Designing a nanobody against the Pam3 baseplate plug protein gp18

The surface this nanobody covers is made mostly of loops, with hydrophobic side chains from strands and a helix alongside them. It belongs to the cyanophage baseplate Pam3 plug gp18 domain-containing protein.

Target sequence: MITISMTDANDFYESVIIDTVQFNLHFAWNDHSQSWSMDVRDSQNTDIVRGIALVPNFPLLHQYRRHAGLPGGEFVAVITSPVTGNEKIGRTDFITGKASMVYIPEAELNDIMASTV

Starting nanobody: ELQLVESGGGLVQAGGSLTVSCAASGFSFGLFRTGWSRQAPGKERELVAAIFLGVYIDYADTVKGRFTISRDNAKNTLYLQMNSLKPEDTAMYYCAKQEPEGGEPKFYWGQGTQVTVSG

Folding the sequences together gives this model.
């Protein structure tokens, strides 16, 4: 798993290298909906997918598998404290460590899907 | 055609053990947060155990140390091993899958299997 650095701001960009390919991630906090979203952009900052809601403990690219240019693995916003299944990710939860943004490489993802846990 | 089918419920004496199972079809467990909820008569449904990516496992405080959740991704089957059962564990036990609605986390449940603890 690869931890993605998060910034204490309502709107910011993170450049990440995944399998030798650069992606530009755009994170935005919406004060009205009280929620985070992510855009995945290519190395030239062209949108691949926009408006991915950061639902905790859920495979964020699951419904976007057919979009060309997405990485083969998965993004997950993990809540690192006990959860009841109704949790939302708060504005500062990535900064306090209550939540973590991670990328799971495709090979690791395939191992998880084939395993007994 | 998504289905969650629970089995293995029954009557057991206090202090006893029981395993309930959930077979899934129409989707693969592997990527999804899944778990077990229960509902006793006159009480609200509560999530008692959940597993995500095989490494993120949660238990309700009332079952910690007594219940063990596990998942066989190759067989697409979720398990709950229940040990040291108490009468207050009597409930309908539901297999649950996380199903977001409008960006909100939500669980989707099967039909349930009854667990009754006597004594």
């Amino acid at each position: 798993m690869i931890t993605i650095s998060m910034t204490d701001a309502n709107d910011f960009y993170e450049s990440v290298i995944i399998d030798t390919v650069q992606f530009n991630l755009h994170f935005a906090w919406n004060d009205h909906s009280q929620s985070w979203s992510m855009d995945v952009r290519d190395s030239q900052n062209t949108d691949i997918v926009r408006g991915i809601a950061l639902v905790p403990n859920f495979p964020l690219l699951h419904q976007y598998r057919r979009h060309a240019g997405l990485p083969g693995g998965e993004f997950v916003a993990v809540i690192t404290s006990p959860v009841t299944g109704n949790e939302k990710i708060g504005r500062t939860d990535f900064i306090t460590g209550k939540a973590s943004m991670v990328y799971i490489p495709e090979a690791e993802l395939n191992d998880i899907m084939a395993s007994t846990v | 055609e998504l289905q969650l089918v629970e089995s293995g419920g029954g009557l057991v004496q206090a202090g006893g053990s029981l395993t309930v199972s959930c077979a899934a079809s129409g989707f693969s467990f592997g990527l999804f947060r899944t778990g077990w909820s229960r509902q006793a008569p006159g009480k609200e449904r509560e999530l008692v155990a959940a597993i995500f990516l095989g490494v993120y496992i949660d238990y309700a405080d009332t079952v910690k140390g007594r219940f063990t959740i596990s998942r066989d991704n190759a067989k697409n089957t979720l398990y709950l091993q229940m040990n040291s059962l108490k009468p207050e564990d009597t409930a309908m036990y539901y297999c649950a899958k996380q199903e977001p609605e409008g960006g909100e986390p939500k669980f989707y449940w099967g039909q349930g299997t009854q667990v009754t603890v006597s004594g």

All structures and outcomes here are computed, not measured. Numbering is sequential along each chain and follows no antibody scheme. Mutated residues are always the binder's, and the residues they touch are the target's. Each round modifies the reference, meaning the best design so far, and is compared with it.

Round 1. Problem: Phe32 in CDR1 rests against target Phe58 and His62, and Leu53 in CDR2 against Ile104. Does changing Phe32 to Met and Leu53 to Pro sacrifice predicted binding strength? Solution: Yes, a great deal of it. No reliable pose emerges, so new contacts are unknown. Proline may distort CDR2 while methionine gives up ring packing.

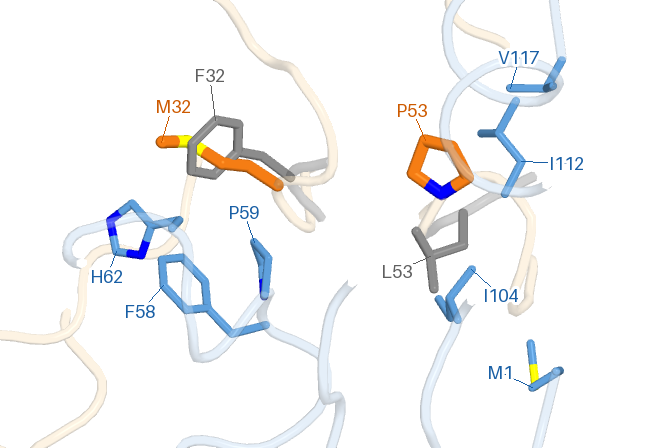
Leu53 to Pro and Phe32 to Met, with old side chains gray, new ones orange, and target residues including Phe58, His62 and Ile104 blue. Only one of the repeated predictions is pictured each time, with dashes for its possible hydrogen bonds; the discussion ignores those that don't recur across predictions.

Round 2. Problem: Phe32 meets target Phe58 and His62, and Phe107 in CDR3 lies on Gly85. Does changing Phe32 to Tyr and Phe107 to Trp leave binding intact? Solution: Yes, predicted binding is essentially untouched, and the reference stays. Tyr32 keeps Phe58, Trp107 only grazes Gly85 and Asn86, and binder Pro105 picks up Pro56 and Glu87. Either ring seems adequate at position 32.

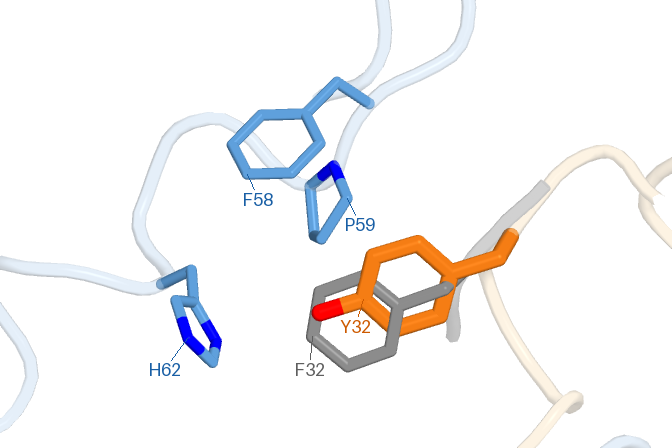
Phe32 to Tyr beside target Phe58, Pro59 and His62.

Round 3. Problem: In CDR2, Phe52 contacts target Asn57, Phe58 and Val76, and Gly54 brushes Val117. Gln98 in CDR3 skims Val55 through Phe58. Do Phe52 to Ser, Gly54 to Ile and Gln98 to Tyr make the association less stable? Solution: Yes, the modelled association becomes far less stable, with no dependable pose. Serine may leave a hollow while the larger residues crowd their neighbors.

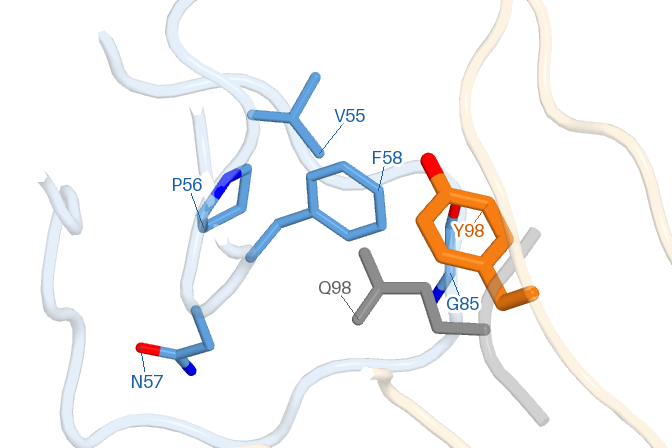
Gln98 to Tyr beside target Val55 through Phe58 and Gly85.

Round 4. Problem: Leu31 in CDR1 nestles among target Pro59, Leu109 and Met113, while Phe32 meets Phe58 and His62. Is binding impaired by Leu31 to Phe and Phe32 to Asp? Solution: Yes, predicted binding is impaired. Phe31 adds Ile104, but Asp32 finds no lasting partner, the nanobody shifts, and hydrogen bonds to target Ser115 and Thr116 disappear. A small charged group probably cannot replace a ring against Phe58.

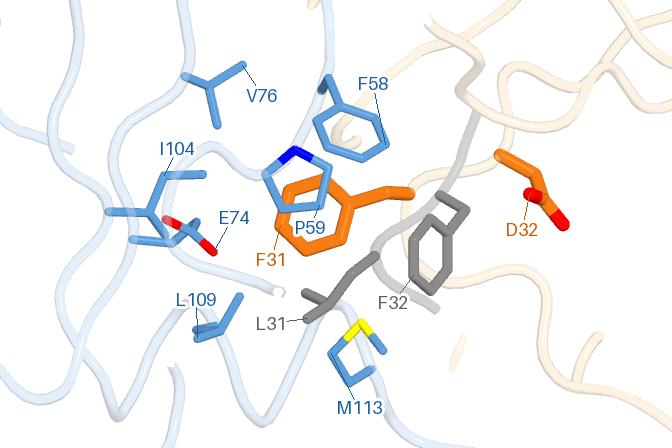
Leu31 to Phe and Phe32 to Asp near target Phe58, Pro59, Ile104 and Met113.

Round 5. Problem: Gly30 in CDR1 brushes target Ile112 and Met113, Leu53 contacts Ile104, and Asp58 in CDR2 grazes Pro82 and Val83. With Gly30 to Asp, Leu53 to Val and Asp58 to Glu, is affinity gained or lost? Solution: Predicted affinity is lost. Asp30 forms a salt bridge with Arg65, Val53 switches to Val76, and Glu58 skims Asn57 and Val83. Framework hydrogen bonds to target Ser115 and Thr116 vanish, perhaps outweighing the bridge.

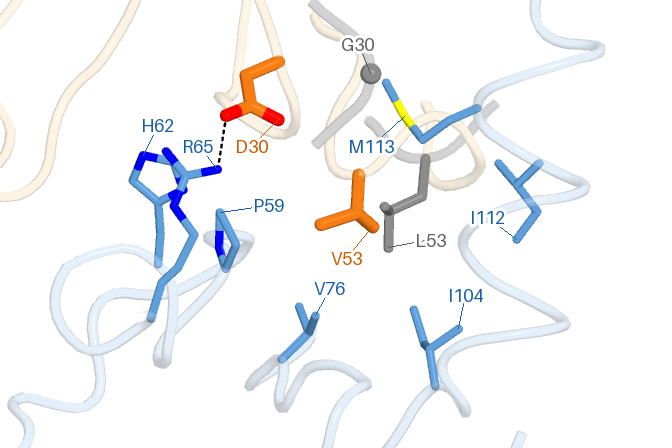
Leu53 to Val and Gly30 to Asp near target Arg65, Val76 and Ile104.

Round 6. Problem: Gly54 brushes target Val117, and Glu104 in CDR3 forms a salt bridge with Lys88. Do Gly54 to Phe and Glu104 to Asp sacrifice binding strength? Solution: Yes, computed strength is sacrificed, and the pose is uncertain. The ring may be too bulky, or the shorter acid may fall short of Lys88.

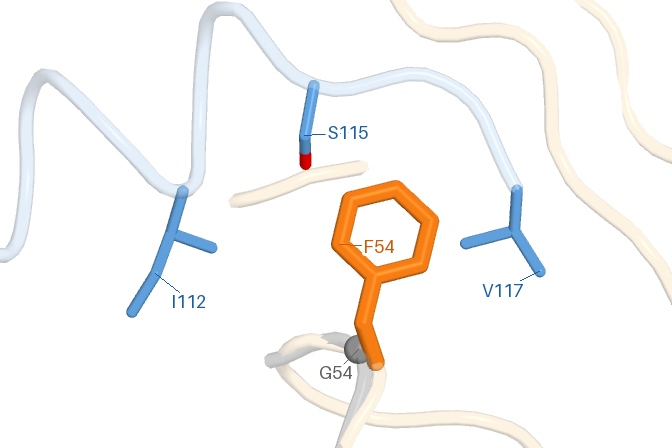
Gly54 to Phe beside target Ile112, Ser115 and Val117.

Round 7. Problem: Ser28 in CDR1 grazes target Met113, and Leu31 contacts Pro59, Leu109 and Met113. Do Ser28 to Phe and Leu31 to Val leave binding intact? Solution: No, they impair predicted binding. Phe28 finds no steady partner, Val31 loses Met113, and binder Asn73 loses its backbone pairing with Ser115. Valine is probably too short to span this patch.

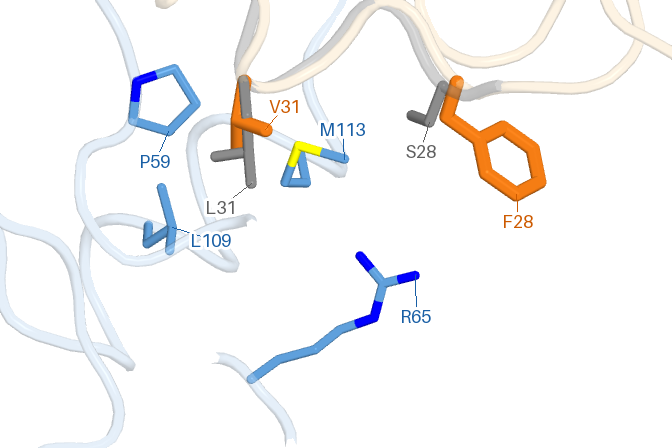
Leu31 to Val and Ser28 to Phe near target Pro59, Leu109 and Met113.

Round 8. Problem: Gly54 lightly touches target Val117, while Glu99 in CDR3 has no lasting contact. Do Gly54 to Ala and Glu99 to Asp make the association less stable? Solution: No, the modelled association becomes more stable, and this is the new reference. Ala54 settles against Ile112, binder Leu31 gains His62, and Asp99 remains unengaged. A methyl group plausibly fills a space too tight for isoleucine or phenylalanine, though neither mutation is tested alone.

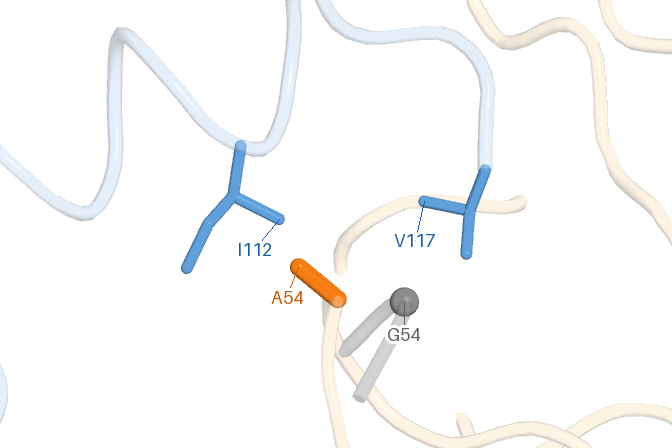
Gly54 to Ala beside target Ile112 and Val117.

Round 9. Problem: Leu31 contacts target Pro59, His62 and Met113, Asp58 skims Ser81 and Val83, and Glu104 pairs with Lys88. Is binding impaired by Leu31 to Arg, Asp58 to Gly and Glu104 to Gln? Solution: Yes, predicted binding is severely impaired, leaving no trustworthy pose. Putting a charge in Leu31's largely hydrophobic site is one likely cause.

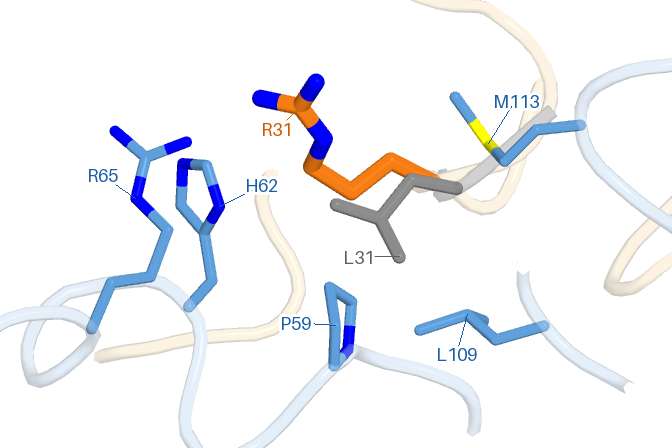
Leu31 to Arg, laid onto the earlier design's pose, near target Pro59, His62, Arg65 and Met113.

Round 10. Problem: In CDR3, Pro100 rests on target Val55 and Phe58, and Lys106 grazes Gly85. Does the variant with Pro100 to Val and Lys106 to Ser gain or lose affinity? Solution: It gains predicted affinity and becomes the reference. Val100 keeps both partners, and Ser106 has none. Binder Ser28 and Pro105 now press on Met113 and Val55 respectively, though a hydrogen bond to target Ser115 goes. The loop may simply sit more comfortably.

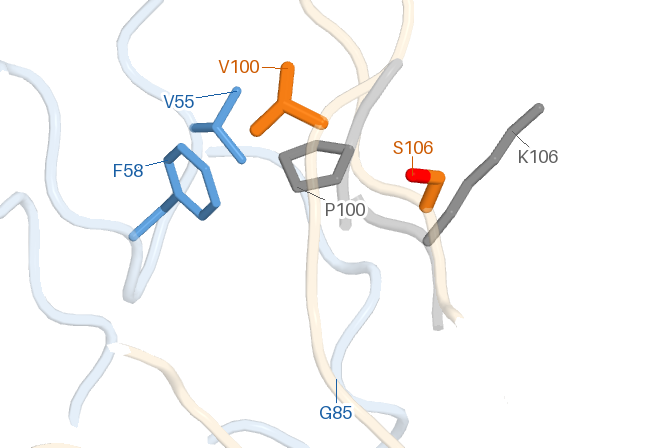
Pro100 to Val and Lys106 to Ser near target Val55, Phe58 and Gly85.

Round 11. Problem: Arg33 in CDR1 leans on target Asn57, and Phe52 on Asn57, Phe58 and Val76. Do Arg33 to Ser and Phe52 to Tyr sacrifice binding strength? Solution: Yes, predicted strength falls. Ser33 scarcely reaches Asn57, and Tyr52 moves to Pro82. Binder Leu31 changes partners, and Leu53 loses Ile104 and Ile112. The added hydroxyl or the missing arginine may unseat CDR2.

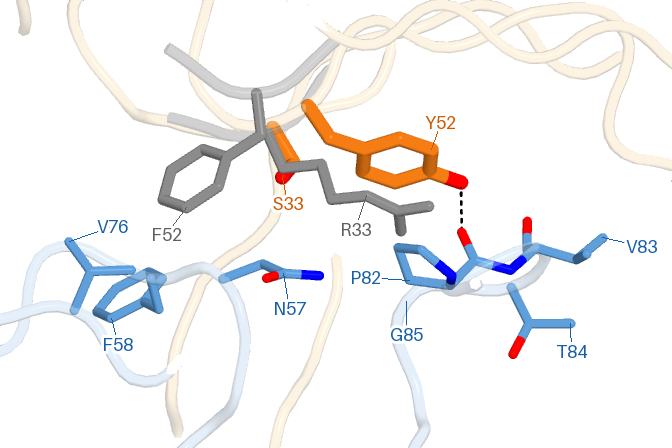
Phe52 to Tyr and Arg33 to Ser near target Asn57, Phe58, Val76 and Pro82.

Round 12. Problem: Val100 contacts target Val55 and Phe58, and Phe107 covers Gly85. Do Val100 to Ala and Phe107 to Trp leave binding intact? Solution: Yes, computed binding is about the same, and the reference stays. Ala100 holds both partners, Trp107 skims Gly85 and Asn86, and binder Ala74 gains Ala114. A small nonpolar residue apparently suffices at position 100.

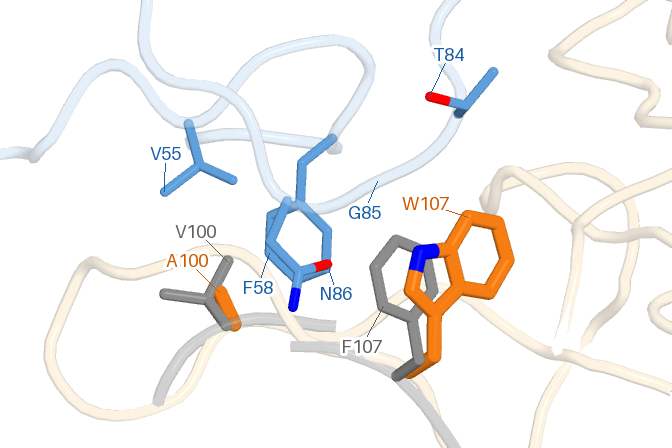
Val100 to Ala and Phe107 to Trp near target Val55, Phe58, Gly85 and Asn86.

Round 13. Problem: Phe32 meets target Phe58, Pro59 and His62, and Leu53 meets Ile104 and Ile112. Do Phe32 to Tyr and Leu53 to Asn make the association less stable? Solution: Yes, it is predicted to be far less stable. Tyr32 loses His62, Asn53 merely grazes Met1, and neighboring contacts rearrange. Since Tyr32 is tolerated in round 2, suspicion falls on asparagine, a polar mismatch for two isoleucines.

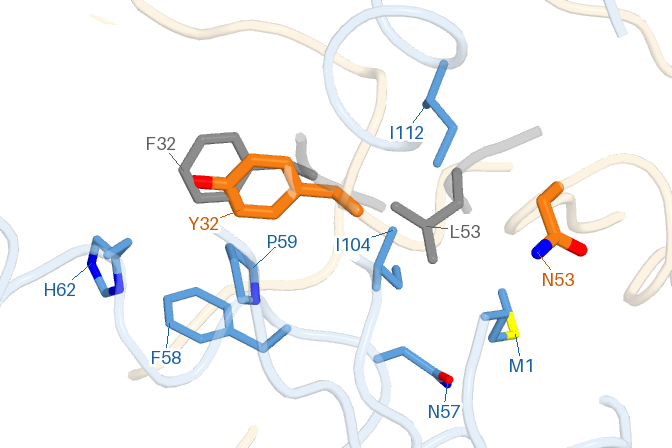
Phe32 to Tyr and Leu53 to Asn near target Met1, Phe58, Ile104 and Ile112.

Round 14. Problem: Phe29 in CDR1 has no steady partner, Glu104 pairs with target Lys88, and Phe107 covers Gly85. Is binding impaired by Phe29 to Ile, Glu104 to Gly and Phe107 to Met? Solution: Not at all; predicted binding is enhanced, and this becomes the reference. Ile29 stays off the target, Gly104 brushes Val55, and Met107 keeps Gly85. Binder Gln98 moves its hydrogen bond from the backbone of Pro56 to that of Gly85, binder Arg71 gains packing against Val117, and bonds to target Ser115 rearrange. The salt bridge appears dispensable, perhaps because a more flexible CDR3 fits better.

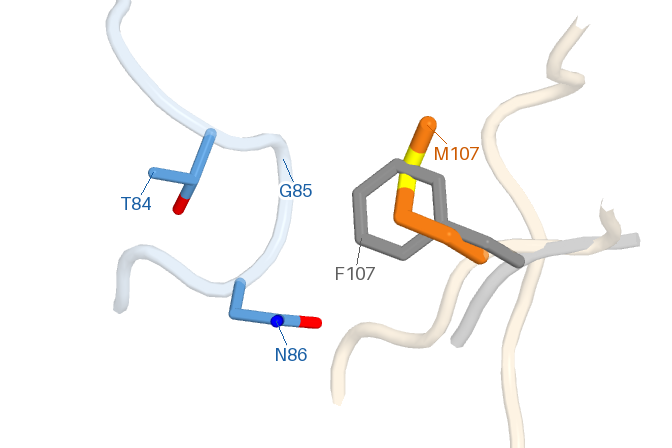
Phe107 to Met beside target Thr84, Gly85 and Asn86.

Round 15. Problem: In CDR3, Gln98 hydrogen-bonds to target Gly85, Val100 contacts Val55 and Phe58, and Pro105 contacts Val55, Asn86 and Lys88. With Gln98 to Tyr, Val100 to Ile and Pro105 to His, is affinity gained or lost? Solution: Much predicted affinity is lost. Ile100 keeps its partners and His105 bonds to the backbones of Pro56 and Gly85, but Tyr98 only grazes Phe58 and binder Met107 leaves Gly85. Three larger residues may overcrowd the loop.

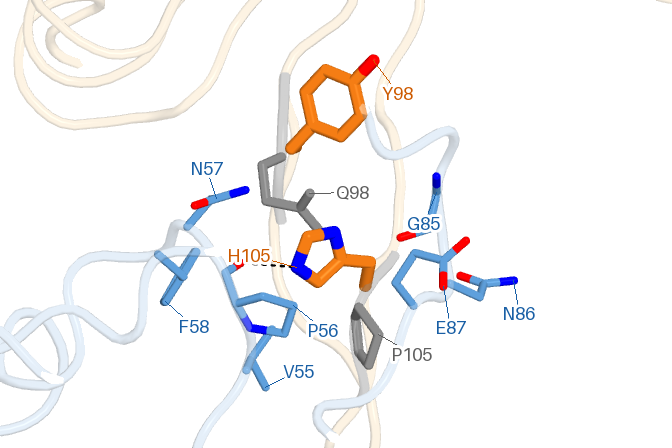
Pro105 to His and Gln98 to Tyr near target Val55, Pro56, Phe58 and Gly85.

Round 16. Problem: Asp58 brushes target Pro82, and Met107 lies on Gly85. Do Asp58 to Glu and Met107 to Phe sacrifice binding strength? Solution: Yes, predicted strength is sacrificed. Glu58 skims Ile79 and Phe107 keeps Gly85, but binder Gln98 returns from Gly85 to Pro56. Methionine may leave Gln98 better placed, although Glu58 could share the blame.

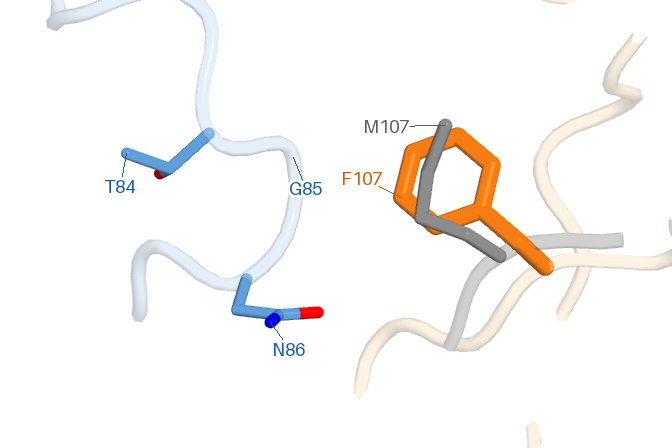
Met107 to Phe beside target Thr84, Gly85 and Asn86.

The best design is the reference from round 14, predicted to bind far better than the start. It carries Phe29 to Ile, Gly54 to Ala, Glu99 to Asp, Pro100 to Val, Glu104 to Gly, Lys106 to Ser and Phe107 to Met.

Final nanobody: ELQLVESGGGLVQAGGSLTVSCAASGFSIGLFRTGWSRQAPGKERELVAAIFLAVYIDYADTVKGRFTISRDNAKNTLYLQMNSLKPEDTAMYYCAKQDVEGGGPSMYWGQGTQVTVSG

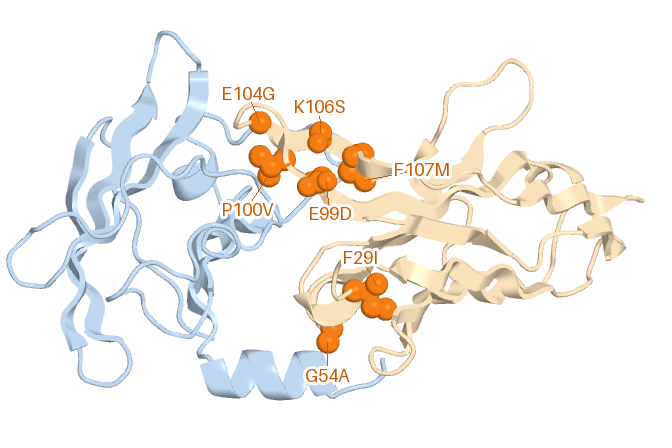
The final complex, with the target pale blue, the binder pale orange, and side chains that differ from the start as orange spheres.

What does this target want from a binder? Because the mutations come in groups, each preference is an inference. The predictions favor a hydrophobic center: binder Leu31 against target Pro59, His62 and Met113, an aromatic residue at 32 against Phe58, Phe52 against Asn57 and Val76, and Leu53 against Ile104 and Ile112, with a small alanine at 54. Binder Arg33 rests on Asn57, while framework Arg71 and Asn73 hydrogen-bond to the target's C-terminal backbone.

In CDR3, the predictions favor Gln98 and Met107 against target Gly85, a compact nonpolar residue at 100 against Val55 and Phe58, and Pro105 against Val55, Asn86 and Lys88. They disfavor charge at binder positions 31 and 32, shorter or more polar replacements at 31, 52 and 53, and bulk at 54 and 98. Extra salt bridges and hydrogen bonds do not appear to repay disturbed packing.